Researcher: A helix of our target, a thioesterase from the Terrabacteria group, offers a phenylalanine ring to two loops of a nanobody binder.

The target sequence is MTRTEPSEFVAATDFVVDELNAVSLRGHVQLGTNHHTPWGVVHGGLFTTIVESAASIGASFAVNEYGQFAVGVHNATDFLRPGSSGLALVEATALHQGRTQQLWEVIITDDASSKVLARGQLRLLLNPRI

The starting nanobody is QVQLVESGGGSVQAGGSLRLSCAASGTTLRSNALGWFRQAPGKEREGVAALIAVLGSTYYADSVKGRFTVSLDNAKNTVYLQMNSLKPEDTALYYCAADKIRINRDYLPVEYAYWGQGTQVTVSA

Modelled complex:
């Protein structure tokens, strides 16, 4: 259950959880140069990593009190618009919460323009833990 | 409002053990990023251990790795710091802290939204 540190890759997201309950999570990230490719735009992998993190936190929060945690087993993330800088809003919503699996949708939106930057789904397996 | 109250401090001989507790009200600790800090006289406050329970993530300062363990009891809404193999260098005022979950390299930032009052740990040679 307990890990020592997140990977350098995951930690570089700077993702912040603002609100969290059993069926939803809202959060944000301040997009900046530390998220860029050499071409000056946000690496698509940032969005994929945020989709993974947001859905995993939401799903695990929903099941932690039952002695379980959630592990992503399939991440499908579409990169719809390039990101560069500014506040991005993250909204994760449970689409299905079964006994052994969950499915979550995550939408990442540029706050200034209200345009969707990325949309992903994560399917998660629920594992028992003590 | 959110309150964090530490307890379990005291005096112990080198090599001994203590368990610190931090009970919270006004928030559910499992939805937070949690940290333990310490400050020895004449020194800057330093991070000791961190926990993000929902992720199963922990972090320990090098000076305490292998000797200290952080854990959370959800039912009691209490975070613990188990301190084993204590050294005189561990003598300090220990604080617990809580904040929003942030996924970044700074597991023990200097600023947390909520802090406890501290509990003293004294380790005799």
């Amino acid at each position: 259950m307990t890990r020592t540190e997140p990977s350098e890759f995951v930690a570089a997201t700077d993702f912040v959880v603002d609100e969290l309950n059993a069926v939803s999570l809202r959060g944000h990230v301040q997009l900046g140069t530390n998220h860029h490719t050499p071409w000056g735009v946000v690496h698509g992998g940032l969005f994929t990593t945020i989709v993974e993190s947001a859905a995993s936190i939401g799903a695990s929060f929903a099941v932690n009190e039952y002695g379980q945690f959630a592990v992503g087993v399939h991440n499908a993330t579409d990169f719809l618009r390039p990101g560069s800088s500014g506040l991005a809003l993250v909204e994760a919503t449970a689409l299905h919460q079964g006994r052994t699996q969950q499915l979550w949708e995550v939408i990442i939106t540029d706050d200034a323009s209200s345009k969707v930057l990325a949309r992903g789904q994560l399917r998660l397996l629920l594992n028992p833990r003590i | 409002q959110v309150q964090l109250v530490e307890s379990g401090g005291g005096s112990v001989q080198a090599g001994g053990s203590l368990r610190l507790s931090c009970a919270a009200s006004g928030t559910t600790l499992r939805s937070n990023a949690l940290g333990w800090f310490r400050q020895a006289p004449g020194k800057e406050r330093e991070g000791v251990a961190a926990l993000i329970a929902v992720l199963g993530s922990t972090y320990y300062a090098d000076s305490v790795k292998g000797r200290f363990t952080v854990s959370l009891d959800n039912a009691k809404n209490t975070v613990y710091l188990q301190m084993n193999s204590l050294k005189p260098e561990d003598t300090a005022l220990y604080y617990c802290a809580a904040d929003k979950i942030r996924i970044n390299r700074d597991y023990l930032p200097v600023e947390y939204a909520y802090w406890g009052q501290g509990t003293q740990v004294t380790v005799s040679a």

How do they meet?

Modeller: Every structure and outcome here comes from prediction, not measurement, and real binding may differ. Numbering is sequential along each chain, without an antibody scheme. That ring, target Phe61, touches binder Arg30 and Ser31 in CDR1 and Val54 in CDR2. CDR3 forms backbone hydrogen bonds with target Asp14, Phe15 and Val17.

Researcher: What happens to binding when the binder carries p.Asn32Leu + p.Leu55Phe?

Modeller: Predicted binding improves, making this the running best. In CDR2, Phe55 rests against target Ile57 as leucine did, perhaps covering that hydrophobic side chain more fully. CDR1 position 32 has no steady contact either way, while binder Tyr59 and Tyr107 leave target Glu5 and Pro6. Neither replacement can be credited alone.

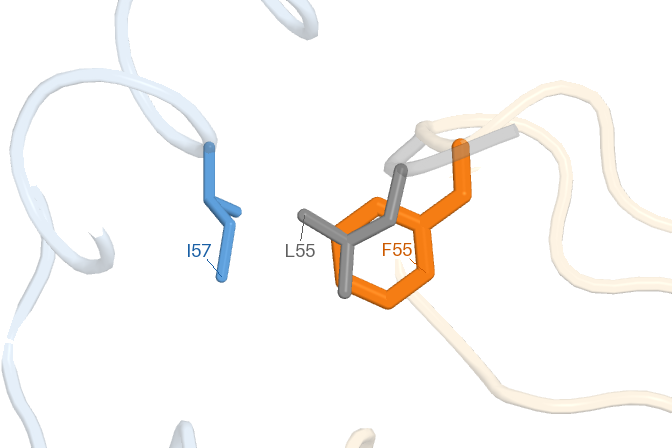
Binder p.Leu55Phe beside target Ile57, with the old side chain gray, the new one orange and target residues blue. Each close-up shows one of several predicted models, with close polar atoms joined by dashes; some don't hold up in repeat predictions, and the text doesn't count them.

Researcher: Consider p.Ala53Pro. Does it raise, lower or preserve binding?

Modeller: It raises predicted binding and is kept. In CDR2, alanine only grazed target Asn64 and Arg129; proline's backbone hydrogen-bonds to Arg129. Binder Tyr107 also gains contact with target Glu5 and Pro6. Proline restricts the backbone, which may hold the loop in a suitable shape.

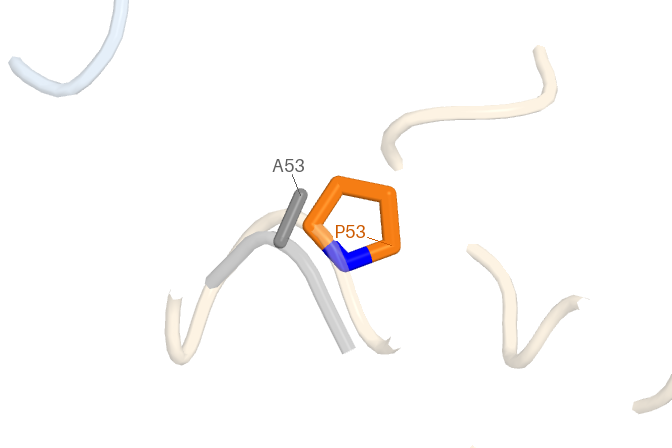
Binder p.Ala53Pro, with no target residue near enough to draw.

Researcher: Where does p.Ser31Trp + p.Tyr107Trp stand relative to the running best?

Modeller: Far behind in the prediction, with no reliable placement on the target. Ser31 lay against target Leu20 and Phe61, and CDR3's Tyr107 against target Thr4, Glu5 and Pro6. Tryptophan may overfill the serine's space, but either replacement could be responsible.

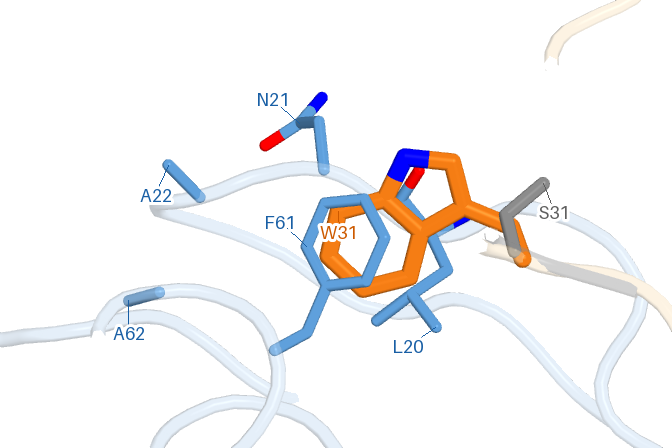
Binder p.Ser31Trp laid onto the earlier pose, near target Leu20, Asn21 and Phe61.

Researcher: Is p.Ile103Leu + p.Ala113Glu better, worse or a tie?

Modeller: Better, as modelled, and both CDR3 replacements carry forward. Leu103 retains isoleucine's packing against target Val10 and Phe15 and its backbone bond with Phe15. The backbone bond with target Asp14 goes, but binder Asn104 now hydrogen-bonds to that residue. Binder Tyr107 leaves target Pro6, and binder Asp106 approaches the similarly charged target Glu5. Leucine's different branching may reseat the loop, although position 113, without steady contacts, could contribute.

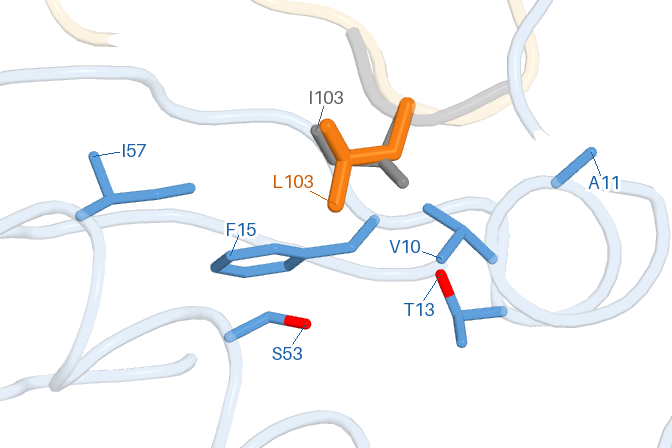
Binder p.Ile103Leu among target Val10, Ala11, Phe15 and Ile57.

Researcher: What happens with p.Leu103Trp?

Modeller: Predicted binding deteriorates sharply. Tryptophan keeps leucine's contacts and reaches target Ile57, but binder Asn104 and Pro53 lose their hydrogen bonds to target Asp14 and Arg129. The bulky ring probably displaces other parts of the interface.

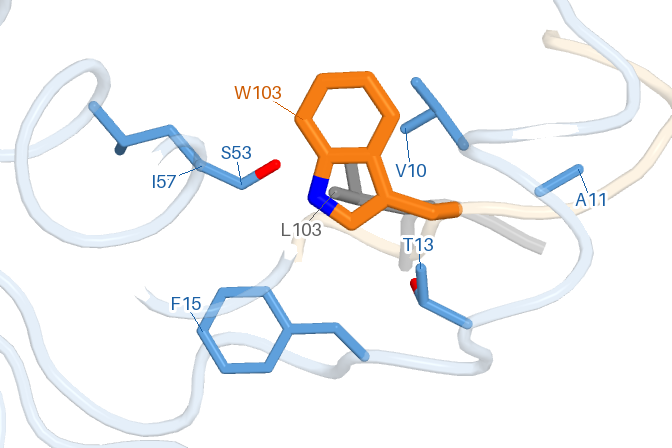
Binder p.Leu103Trp among target Val10, Phe15 and Ile57.

Researcher: Does p.Arg30Ser + p.Ser31Asn raise, lower or preserve binding?

Modeller: It greatly lowers expected binding, leaving no dependable arrangement. Arg30 lay against target Phe61 and hydrogen-bonded to its backbone. Serine is probably too short for that, and asparagine may fit poorly beside target Leu20 and Phe61; the effects cannot be separated.

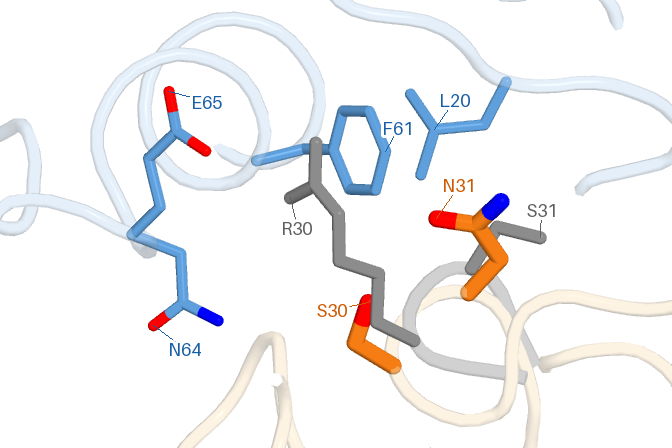
Binder p.Arg30Ser + p.Ser31Asn near target Leu20, Phe61, Asn64 and Glu65.

Researcher: Where does the p.Lys100Met + p.Asn104Ile variant stand?

Modeller: Far behind the running best, as computed. In CDR3, methionine still touches target Val16 but loses lysine's salt bridge with target Asp18. Isoleucine gives up asparagine's hydrogen bond to target Asp14 and merely brushes target Pro6 and Ala11. Two acidic residues lose polar partners, which plausibly explains the drop.

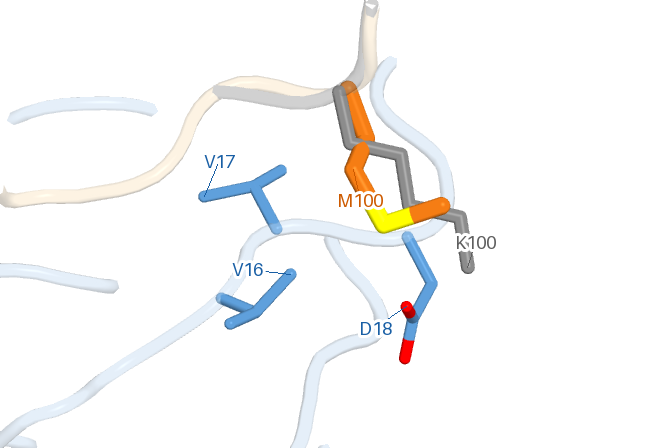
Binder p.Lys100Met beside target Val16, Val17 and Asp18.

Researcher: Tag p.Arg30Leu + p.Tyr107Phe as better, worse or a tie.

Modeller: Worse, by prediction. Leu30 touches target Phe61 and Asn64, but its side chain cannot donate arginine's hydrogen bond. Phe107 loses tyrosine's contact with target Thr4, and binder Pro53 its bond to target Arg129. Either missing polar group might matter.

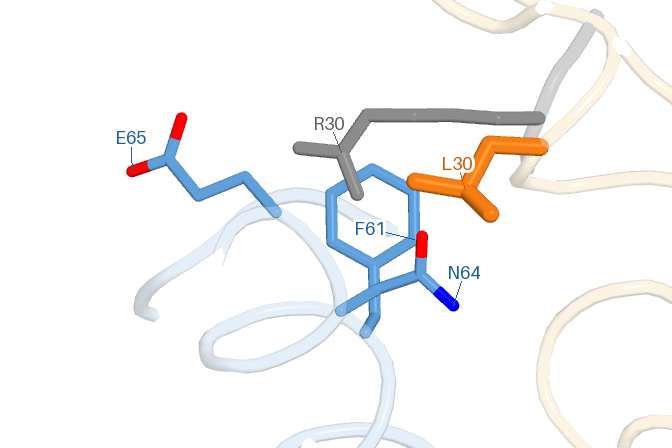
Binder p.Arg30Leu near target Phe61, Asn64 and Glu65.

Researcher: What happens when the binder carries p.Leu108Asn + p.Pro109Ser?

Modeller: Binding is expected to improve, and this becomes the running best. Neither CDR3 position had a steady contact; now Asn108 just grazes target Thr4, which binder Tyr107 leaves. These contacts do not explain the gain.

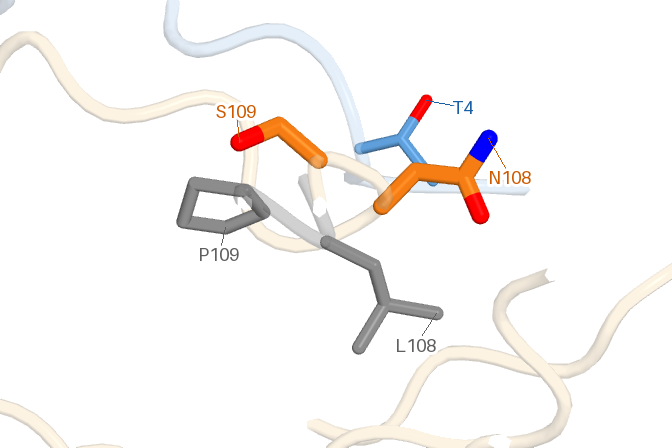
Binder p.Leu108Asn + p.Pro109Ser near target Thr4.

Researcher: Consider p.Arg30Phe. Which way does binding move?

Modeller: Steeply down in the prediction. Like leucine, phenylalanine meets target Phe61 and Asn64 without the hydrogen bond. Binder Val54 also leaves target Ser60, and binder Asp106 leaves target Glu5. This lone replacement suggests that hydrophobic contact cannot stand in for arginine's polar tip.

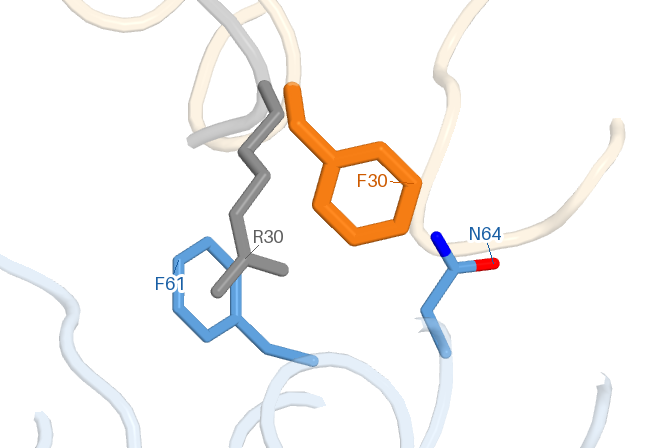
Binder p.Arg30Phe beside target Phe61 and Asn64.

Researcher: Where does p.Val54Thr + p.Asp106Gly stand?

Modeller: Behind the running best, as modelled. Threonine keeps valine's contacts with target Ser60 and Phe61 but loses Ile57, while glycine only skims target Glu5, where aspartate packed. New hydrogen bonds to target Asn64, and binder Leu103 reaching target Ile57, do not compensate. A hydroxyl in a hydrophobic patch, or a looser CDR3, could be the cost.

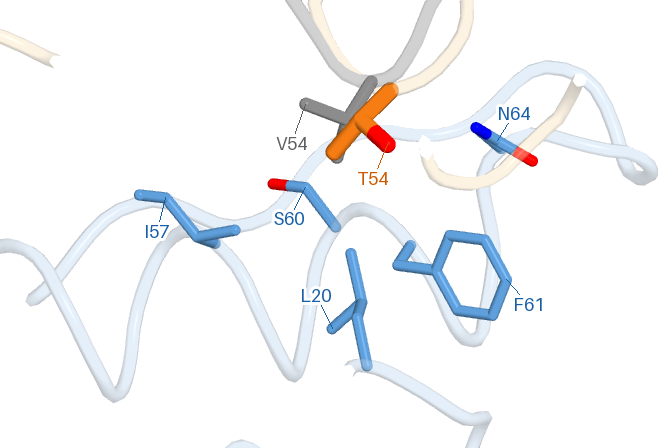
Binder p.Val54Thr among target Ile57, Ser60 and Phe61.

Researcher: Better, worse or a tie for p.Phe55Trp + p.Asp106Phe?

Modeller: Predicted to be worse. Trp55 still meets target Ile57, and Phe106 meets target Glu5 without aspartate's like charge. The contacts offer no clear reason for the decline.

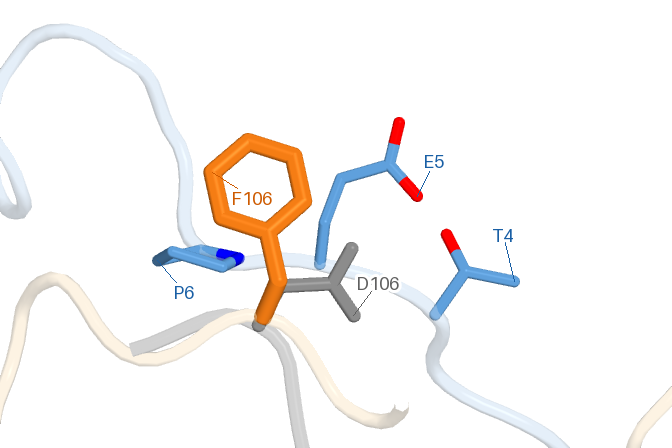
Binder p.Asp106Phe beside target Thr4, Glu5 and Pro6.

Researcher: What happens with p.Ser31Ala + p.Ile52Val?

Modeller: Predicted binding stays about level, so the running best is unchanged. Alanine preserves serine's contacts with target Leu20 and Phe61, suggesting the hydroxyl is dispensable. CDR2 position 52 has no steady contact either way. Binder Tyr59 gains target Arg3, while binder Asp106 stops packing against target Glu5.

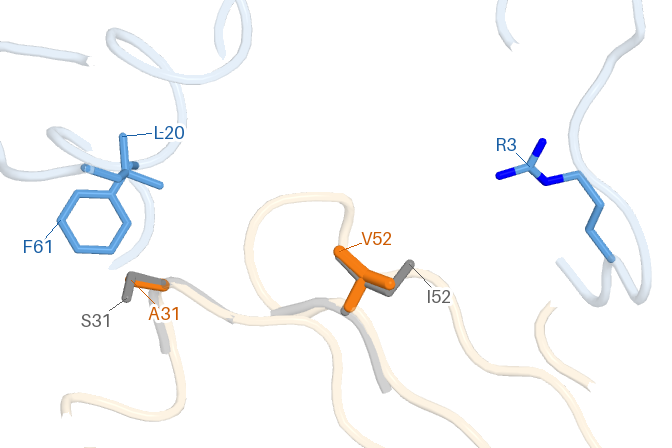
Binder p.Ser31Ala + p.Ile52Val with target Arg3, Leu20 and Phe61.

Researcher: Does p.Ser57Glu + p.Arg102Leu raise, lower or preserve binding?

Modeller: It lowers computed binding severely, and the binder's placement becomes uncertain. CDR2's Ser57 grazed target Arg3, and CDR3's Arg102 rested on target Val16. Both replacements make the binder more negative, which may suit this acidic site poorly.

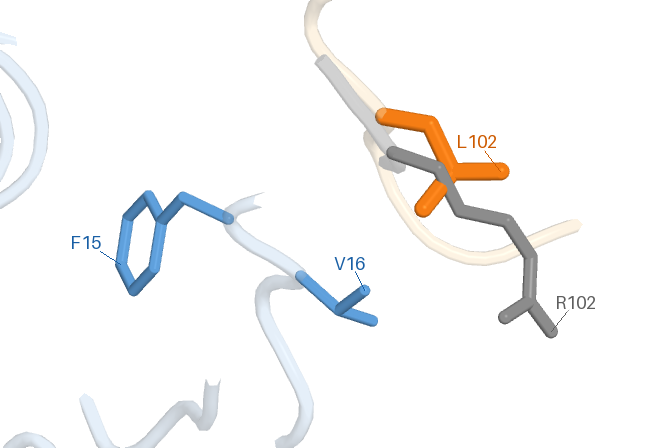
Binder p.Arg102Leu beside target Phe15 and Val16.

Researcher: Where does the p.Phe55Tyr variant stand?

Modeller: About level with the running best in the prediction, and it is not kept. Either ring lies against target Ile57, so the added hydroxyl seems to matter little.

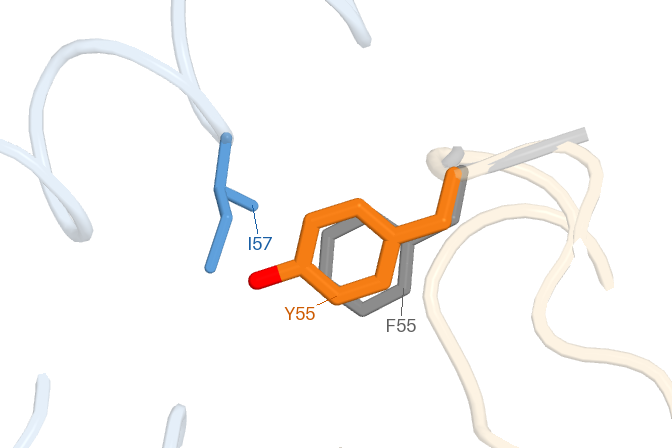
Binder p.Phe55Tyr beside target Ile57.

Researcher: How would you tag p.Val54Ser + p.Ser57Glu?

Modeller: Far worse, as modelled. Ser54 keeps target Phe61 but loses Ile57 and Ser60, and Glu57 makes no steady contact, even with the oppositely charged target Arg3. Binder Lys100 and Asp106 also lose packing against target Asp18 and Glu5. Reduced hydrophobic coverage is a plausible cause, although both variants containing Glu57 fare badly.

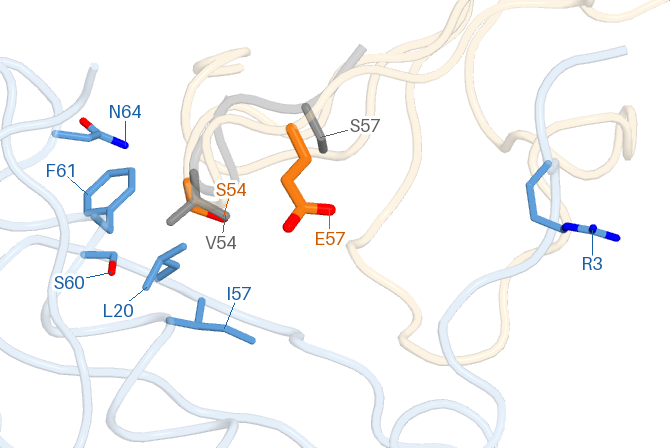
Binder p.Val54Ser + p.Ser57Glu with target Arg3, Ile57, Ser60 and Phe61.

Researcher: Which design comes out best overall?

Modeller: The one carrying p.Asn32Leu + p.Ala53Pro + p.Leu55Phe + p.Ile103Leu + p.Leu108Asn + p.Pro109Ser + p.Ala113Glu. It is predicted to bind far better than the start, with a confidently modelled interface.

Its sequence is QVQLVESGGGSVQAGGSLRLSCAASGTTLRSLALGWFRQAPGKEREGVAALIPVFGSTYYADSVKGRFTVSLDNAKNTVYLQMNSLKPEDTALYYCAADKIRLNRDYNSVEYEYWGQGTQVTVSA

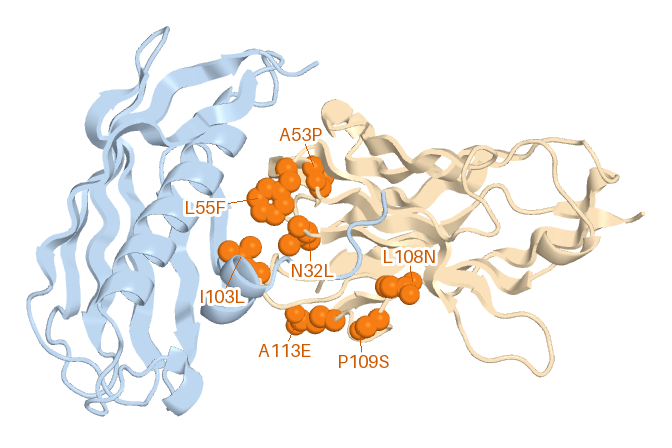
The final complex, with the target pale blue, the binder pale orange and side chains differing from the start as orange spheres.

Researcher: What does this target want from a binder?

Modeller: Around target Phe61 and Ile57, the predictions favor binder Arg30 for both packing and hydrogen bonding, a small residue at 31, hydrophobic valine at 54, and phenylalanine or tyrosine at 55. Binder Pro53, whose backbone bonds to target Arg129, is the only gain traced to a single replacement.

In CDR3, they favor backbone pairing from binder Ile101 and Leu103 to target Val17 and Phe15, with a leucine-sized side chain against target Val10 and Phe15. Paired replacements suggest keeping binder Lys100 and Asn104 as partners for target Asp18 and Asp14, and binder Arg102 against target Val16.

They disfavor a hydrophobic residue at binder position 30 and tryptophan at 103, even though these reach additional target residues. Less certainly, because the replacements come in pairs, they also disfavor bulk at 31, polar side chains at 54 and glutamate at 57.